# Fitting a nanobody to a charged patch on an actinomycete integrase

This site on an integrase from Actinomycetes poses a problem of mixed chemistry. Arginines and acidic residues lie close together, with small hydrophobic patches between them. A binder has to cover those patches while finding a partner, or leaving water, for each nearby charge.

The target sequence, which may be one domain of the protein, is: MASYYRRKNGQPVLPRWQHPALTATDPVLRAAARHAQELDQAHDWNPSTTRCVLDGLIMVLTGLPAGERVPLSEVRARPHRWVSRPRLVEVLTDLDLLHDDSIPAIRSWVDHVTSHLTPGFINPVRQWLLVLLDGDTRSRPRSASSIHVYFSCVRPFLDDWVARYDHLREVTRSDIGAALGPLSGSRRATTTNAMRSLYRHQIHRRRRAPARRRTRPGTQPRSRLKSSRNPPEKGTGA

The starting binder is a 113-residue nanobody: DVQLVESGGGLVQPGGSLRLSCAASESIAGIKALAWYRQGPGEQRELVAVITRSGNTEYADSVKGRFTISRDNAKNMVYLLMSNLRPEDTAVYYCNRLNNTPWGQGTQVTVSS

Here is the predicted structure of the unmutated complex.
Amino acid sequence: MASYYRRKNGQPVLPRWQHPALTATDPVLRAAARHAQELDQAHDWNPSTTRCVLDGLIMVLTGLPAGERVPLSEVRARPHRWVSRPRLVEVLTDLDLLHDDSIPAIRSWVDHVTSHLTPGFINPVRQWLLVLLDGDTRSRPRSASSIHVYFSCVRPFLDDWVARYDHLREVTRSDIGAALGPLSGSRRATTTNAMRSLYRHQIHRRRRAPARRRTRPGTQPRSRLKSSRNPPEKGTGA
Amino acid sequence: DVQLVESGGGLVQPGGSLRLSCAASESIAGIKALAWYRQGPGEQRELVAVITRSGNTEYADSVKGRFTISRDNAKNMVYLLMSNLRPEDTAVYYCNRLNNTPWGQGTQVTVSS
Repeated sequence: MASYYRRKNGQPVLPRWQHPALTATDPVLRAAARHAQELDQAHDWNPSTTRCVLDGLIMVLTGLPAGERVPLSEVRARPHRWVSRPRLVEVLTDLDLLHDDSIPAIRSWVDHVTSHLTPGFINPVRQWLLVLLDGDTRSRPRSASSIHVYFSCVRPFLDDWVARYDHLREVTRSDIGAALGPLSGSRRATTTNAMRSLYRHQIHRRRRAPARRRTRPGTQPRSRLKSSRNPPEKGTGA
Repeated sequence: DVQLVESGGGLVQPGGSLRLSCAASESIAGIKALAWYRQGPGEQRELVAVITRSGNTEYADSVKGRFTISRDNAKNMVYLLMSNLRPEDTAVYYCNRLNNTPWGQGTQVTVSS
């Protein structure tokens, strides 16, 4: 647990604790800097890490209005300081000074990635991704990174299916099996989870359709009641 | 979710003292930073004092040496002892974490001769 800093007269000198953030006129910045000092002492940070964190605190807290929070996107935009970003985020989070603004970005991303699909796929896939984000009565919300991974896993097969089908509802369990067959290892496992999520979402949507009784046995082919009707692809607003 | 309710404000003469109290609806022991803010008439809300879980305190320059923030984790209370009050200390005082939502009603402090 030794500090790398040298000490005066054989005792440690702590020059990183002469940093301008510790004597700033802004009491929020001073409090954040002291908290960073406490984390450094508790976790024995590298001295350059501590300096980077304190520099980062000055950069993100200077001029911040009282009661406002630093957007996570601003912390992520800092070039060449990524090694200290987790520490900077930790300090800001511990003091309730961080605003995670990534949720609006993922909604924009959902709109972007689904816009490349054909009309019969746009709305069902968008709704699936939004259920992953927001959760529903049957599922908890997922992280943005998890949602990106799920879509990435199914995207190649969506590209194939849009060439063959008019609507996502036409994708069968057999189609999913064929997609998973060539895969192995962790890629297959993750893609299987994503496909199950997508397929269960699609089945759940079908059960809301008024075409058949909810308790009816699955032997009545949807083609008899649904052969002339694919659900119309609806616009993004619904 | 922690609700924070301010009290102890009032009318006081210049040079006087007041102690503001902030009662929390649940334990504050895990809250790493608690603060007092104030907002004067027509002004933006400003931070007055902050106290961390470890007991470190920081103050706005305008109140340093006159105000003292403290926390009592056993009673779930945050305090602001205000001494040598000046007319410019007139404001609604708010207790909160270092974030801006939700704000309580605050407690009015008026320093007037």

Residues are numbered sequentially along each chain, with no antibody numbering scheme. All structures and binding outcomes here are computed, and none has been measured.

One side of the target site is a helical stretch carrying P27, V28, R30, A31, R34, H35 and E38. The other is formed by D94, L95, D96 and L97, together with a loop from A66 to R69. The nanobody sets CDR2 against the helix and CDR3 against the loop residues, while K32 in CDR1 pairs with target D94. Each round mutates the best design so far and is compared with it.

## The polar contacts of CDR2 and the base of CDR3

Round 1 tests S54E/E58D. Binder S54 hydrogen-bonds to target E38, while E58 lies against P27, R30 and A31 and forms salt bridges with R30 and R34. If you make S54E/E58D in this binder, predicted binding to the target drops sharply. No reliable pose emerges, so the reason can only be inferred. A glutamate at 54 would face another acid, and the shorter aspartate might cover less of the helix. The pair is dropped.

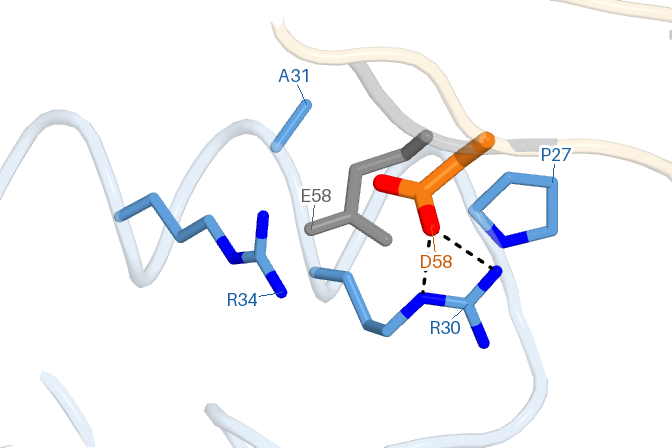
Binder mutation E58D beside target P27, R30, A31 and R34, with the old side chain in gray, the new one in orange and target residues in blue. These views use one predicted model apiece and draw its polar contacts as dashes; the text goes by what most predictions agree on, which may be fewer bonds.

Round 2 makes R97S/L98G in CDR3. Binder R97 forms a salt bridge with target D96, and L98 rests on target L95 and L97. After R97S/L98G, the binder is predicted to bind far more loosely, and it cannot be placed with confidence. Losing a charge pair and a hydrophobic contact together is a plausible cause, though their shares cannot be separated.

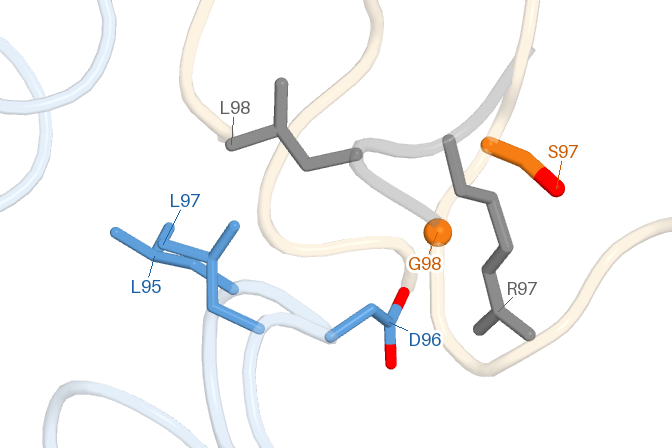
R97S and L98G near target L95, D96 and L97, with the variant superimposed on the earlier design's pose.

Round 3 tries S54R/N56R. Both original binder residues hydrogen-bond to target E38, and N56 also leans on R34. Introducing S54R/N56R lowers the predicted affinity and leaves the pose uncertain. Arginine might seem a natural partner for E38, but two long cations would also sit near target R34, where crowding or repulsion could outweigh the attraction.

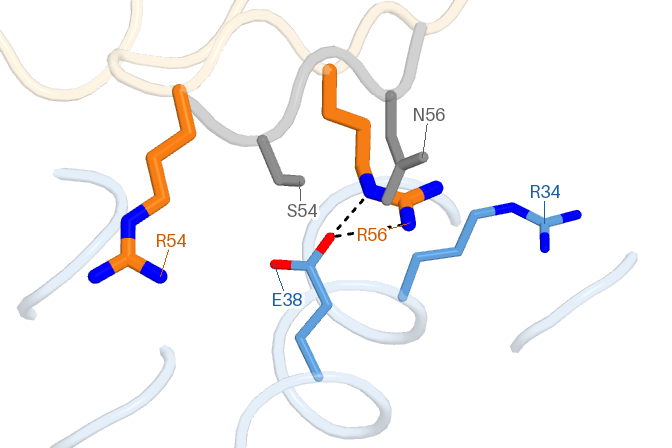
S54R and N56R with target R34 and E38.

## The margins of the binding loops

Round 4 makes N99V/N100D. Binder N99 only grazes target G67, R69 and D96, and N100 grazes G67. If you make these mutations, binding is predicted to weaken, with no dependable pose to inspect. The added aspartate may be unwelcome near target E68 and D96, or the branched valine may suit the loop poorly. The starting design remains the best so far.

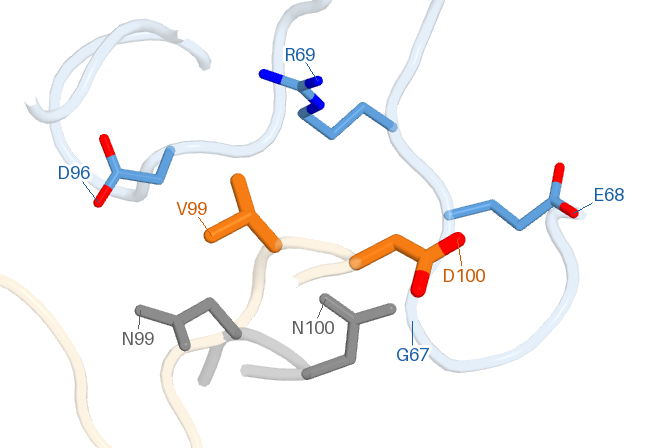
N99V and N100D beside target G67, E68, R69 and D96.

Round 5 tests T57I/N99S. Binder T57 has no consistent contact with the target, and N99 has only the glancing ones just described. After T57I/N99S, the binder is predicted to bind tighter. The backbone of I57 now hydrogen-bonds to target R34, and S99 settles against R69 and D96. The smaller serine may let CDR3 approach more closely, while isoleucine may steady its strand. Neither can take sole credit, and both are carried forward.

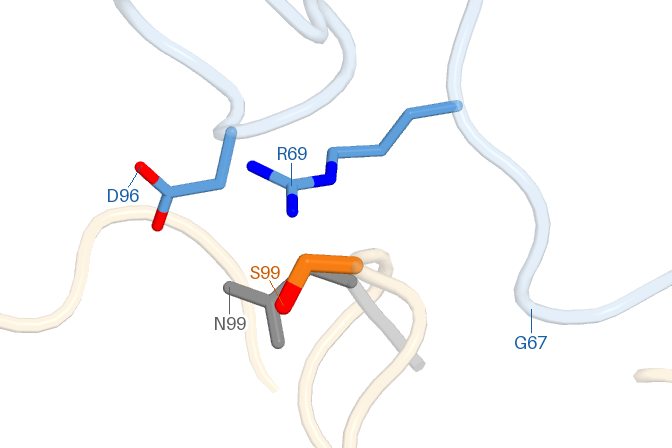
N99S with target G67, R69 and D96.

Round 6 combines A33V/N56E. Binder A33 just brushes target L95, while N56 lies against R34 and hydrogen-bonds to both R34 and E38. Introducing A33V/N56E greatly reduces the predicted affinity, and no convincing pose is found. Valine may be too bulky beside L95, and glutamate would bring a negative charge toward E38. Neither is kept.

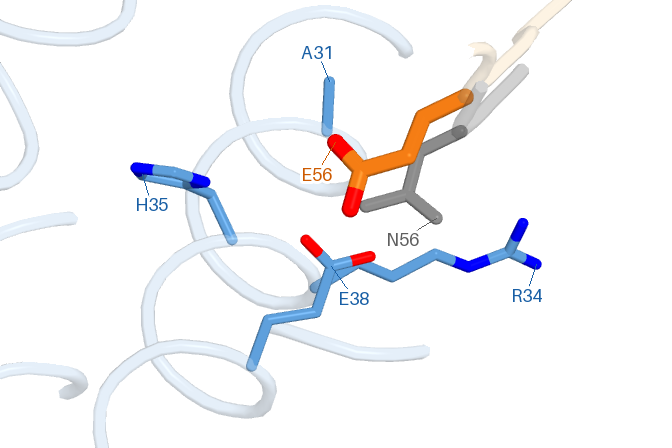
N56E among target A31, R34, H35 and E38.

Round 7 makes T52V/N100G. Binder T52 rests on target L95, and N100 shares a backbone-to-backbone hydrogen bond with G67. If you make T52V/N100G, predicted binding goes up. Both contacts persist, so they do not explain the gain by themselves. Valine replaces threonine's hydroxyl with a methyl group, which should suit a leucine neighbor, and glycine can keep a backbone bond while letting the loop relax. The pair joins the best design so far.

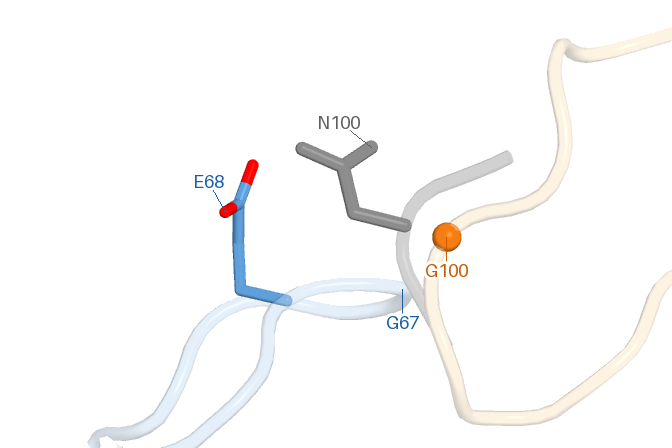
N100G next to target G67 and E68.

## CDR2 along the target helix

Round 8 tests N56E alone. Binder N56 still sits against target R34 and hydrogen-bonds to R34 and E38. After N56E, the binder is expected to bind more loosely. E56 touches R34 and H35 and hydrogen-bonds to H35, but makes no salt bridge with R34. Binder S54 also trades E38 for H35, while A33 and L98 gain contact with target L95. The shift suggests that the new acid pushes the loop away from E38, at a cost the added contacts do not repay. N56 stays.

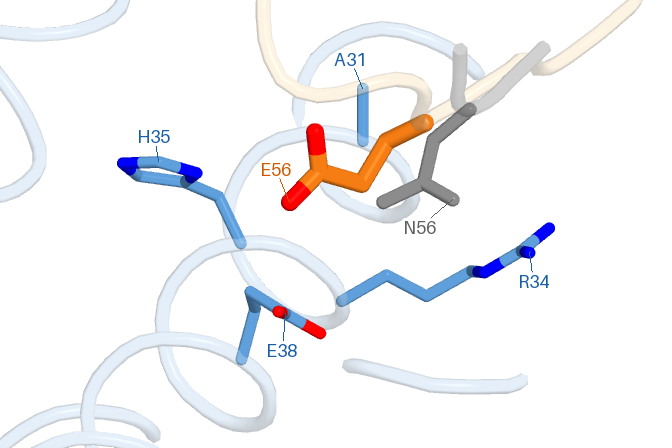
N56E with target A31, R34, H35 and E38.

Round 9 tries V52F/S99H. Binder V52 contacts target L95, and S99 contacts R69. Introducing V52F/S99H cuts the predicted affinity steeply. F52 reaches A31 as well as L95, and H99 reaches D96 as well as R69, but binder S54 loses its hydrogen bond to E38. Touching more residues need not mean fitting better: either ring may wedge the surfaces out of register. Both mutations are discarded.

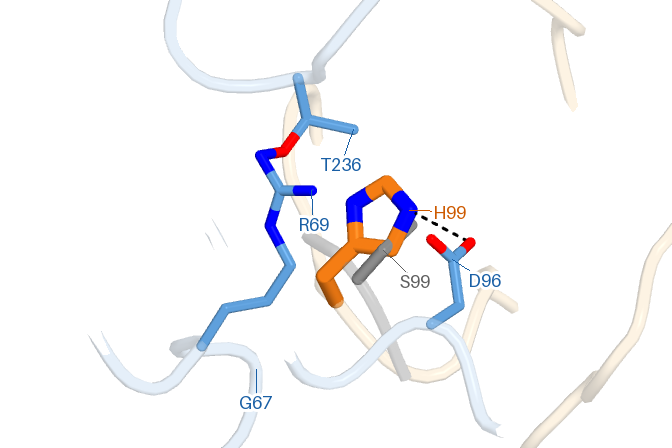
S99H with target G67, R69, D96 and T236.

Round 10 makes E58L. Binder E58 lies across target P27, R30 and A31 and pairs with R30 and R34. If you make E58L, binding is expected to fall sharply, and the complex no longer has a trustworthy pose. Leucine could in principle cover the proline and alanine, but it offers nothing to two arginines. This single mutation suggests that the carboxylate is central to the interface, so E58 remains.

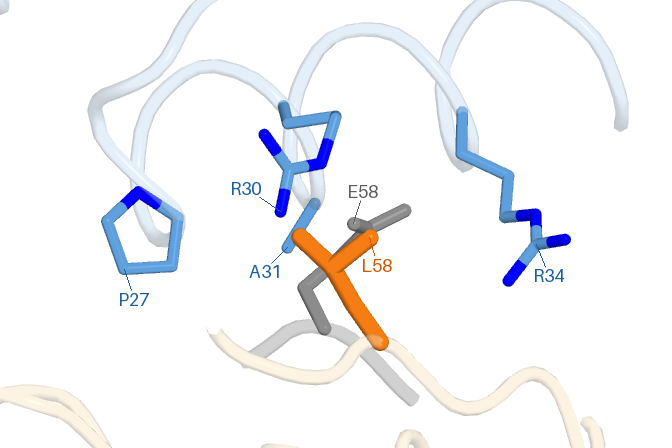
E58L facing target P27, R30, A31 and R34.

Round 11 tests G55K, at a binder position with no regular target contact. After G55K, the binder is predicted to bind much tighter. K55 itself only skims target R34, and the larger changes occur elsewhere. Binder R53 gains a salt bridge with E38, as S54 and N56 give up their hydrogen bonds to it. K32 exchanges a hydrogen bond to the backbone of target T93 for a salt bridge with D94, and A33 comes to rest on L95. The effect seems indirect: replacing a flexible glycine may reshape CDR2 so that existing side chains find better partners. G55K is carried forward.

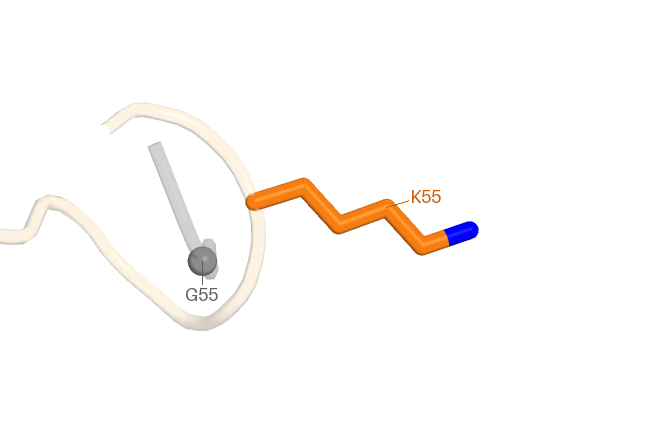
G55K in the binder, with no target residue near enough to be drawn.

## The salt bridges and the leucine patch

Round 12 combines E58D/R97L. Binder E58 retains its contacts with target P27, R30, A31 and R34, and R97 pairs with D96. Introducing E58D/R97L strongly decreases the predicted affinity. D58 keeps both salt bridges but no longer reaches A31, L97 of the binder scarcely meets D96, and framework W103 loses contact with target G67. The shorter acid, the missing positive charge or both could be responsible. The pair is not kept.

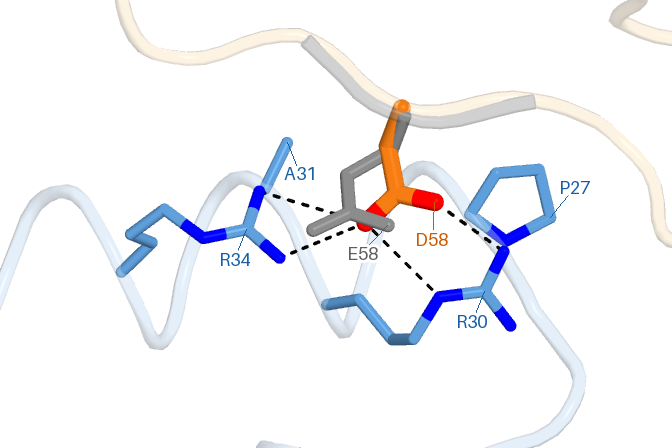
E58D with target P27, R30, A31 and R34.

Round 13 makes L98R. In the best design so far, binder L98 nestles against target V28 and L97. If you make L98R, predicted binding goes down by a large margin. R98 leaves V28, lies along G67, D96 and L97, and hydrogen-bonds to the backbone of E68. The binder also loses its R53 salt bridge to E38 and its S99 contact with R69. The charged side chain probably seeks polar partners and disturbs the fit that a compact hydrophobe supports. L98 stays.

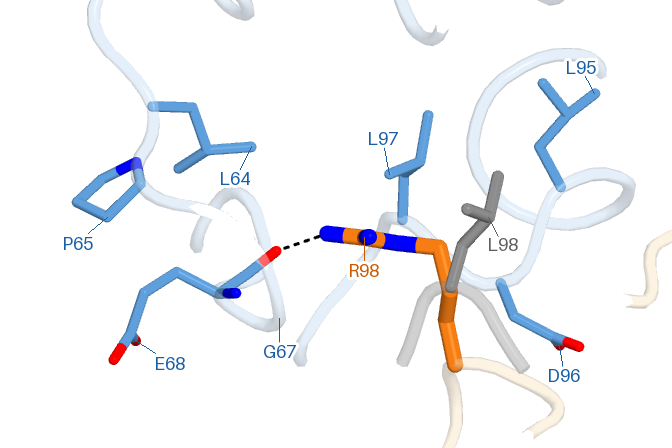
L98R among target L64, P65, G67, E68, L95, D96 and L97.

Round 14 tests R97K, where binder R97 forms the salt bridge with target D96. After R97K, the binder is expected to bind about as before. K97 makes only faint contact with D96, so this particular salt bridge appears dispensable, perhaps because a nearby positive charge is enough. With no clear gain, R97 is retained.

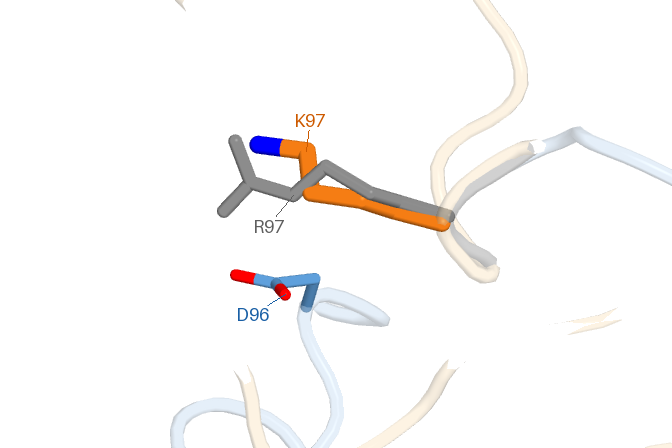
R97K beside target D96.

## The interface as a whole

The best design overall comes from round 11 and carries T52V/G55K/T57I/N99S/N100G. It has a confidently modelled interface and is predicted to bind far better than the start.

Its sequence is: DVQLVESGGGLVQPGGSLRLSCAASESIAGIKALAWYRQGPGEQRELVAVIVRSKNIEYADSVKGRFTISRDNAKNMVYLLMSNLRPEDTAVYYCNRLSGTPWGQGTQVTVSS

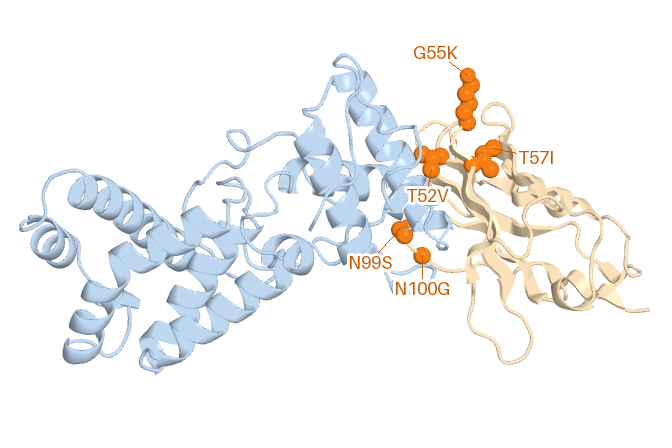
The whole final complex, with the target in pale blue, the binder in pale orange and the side chains that differ from the start as orange spheres.

The predictions favor a glutamate at binder position 58, pairing with target R30 and R34 and covering P27 and A31, and a leucine at 98 against target V28 and L97. Around these, binder K32, R53 and R97 meet target D94, E38 and D96, with lysine also tolerated at 97. Framework residues Y37, L47 and W103 add contacts with target A66, P27, V28 and G67.

Elsewhere, the favored side chains are mostly modest in size: A33 and V52 against target L95, neutral N56 beside R34, and S99 and G100 along the target loops. V52, I57, S99 and G100 are supported only as members of pairs. Lysine at 55 gives the largest predicted gain despite hardly meeting the target, so positions that may shape a loop deserve attention.

The predictions argue against removing the acid at 58, adding one at 56, or putting arginine at 98. Less certainly, since they appear only in combinations, they also discourage aspartate at 58, charges at 54, uncharged residues at 97 and rings at 52 and 99.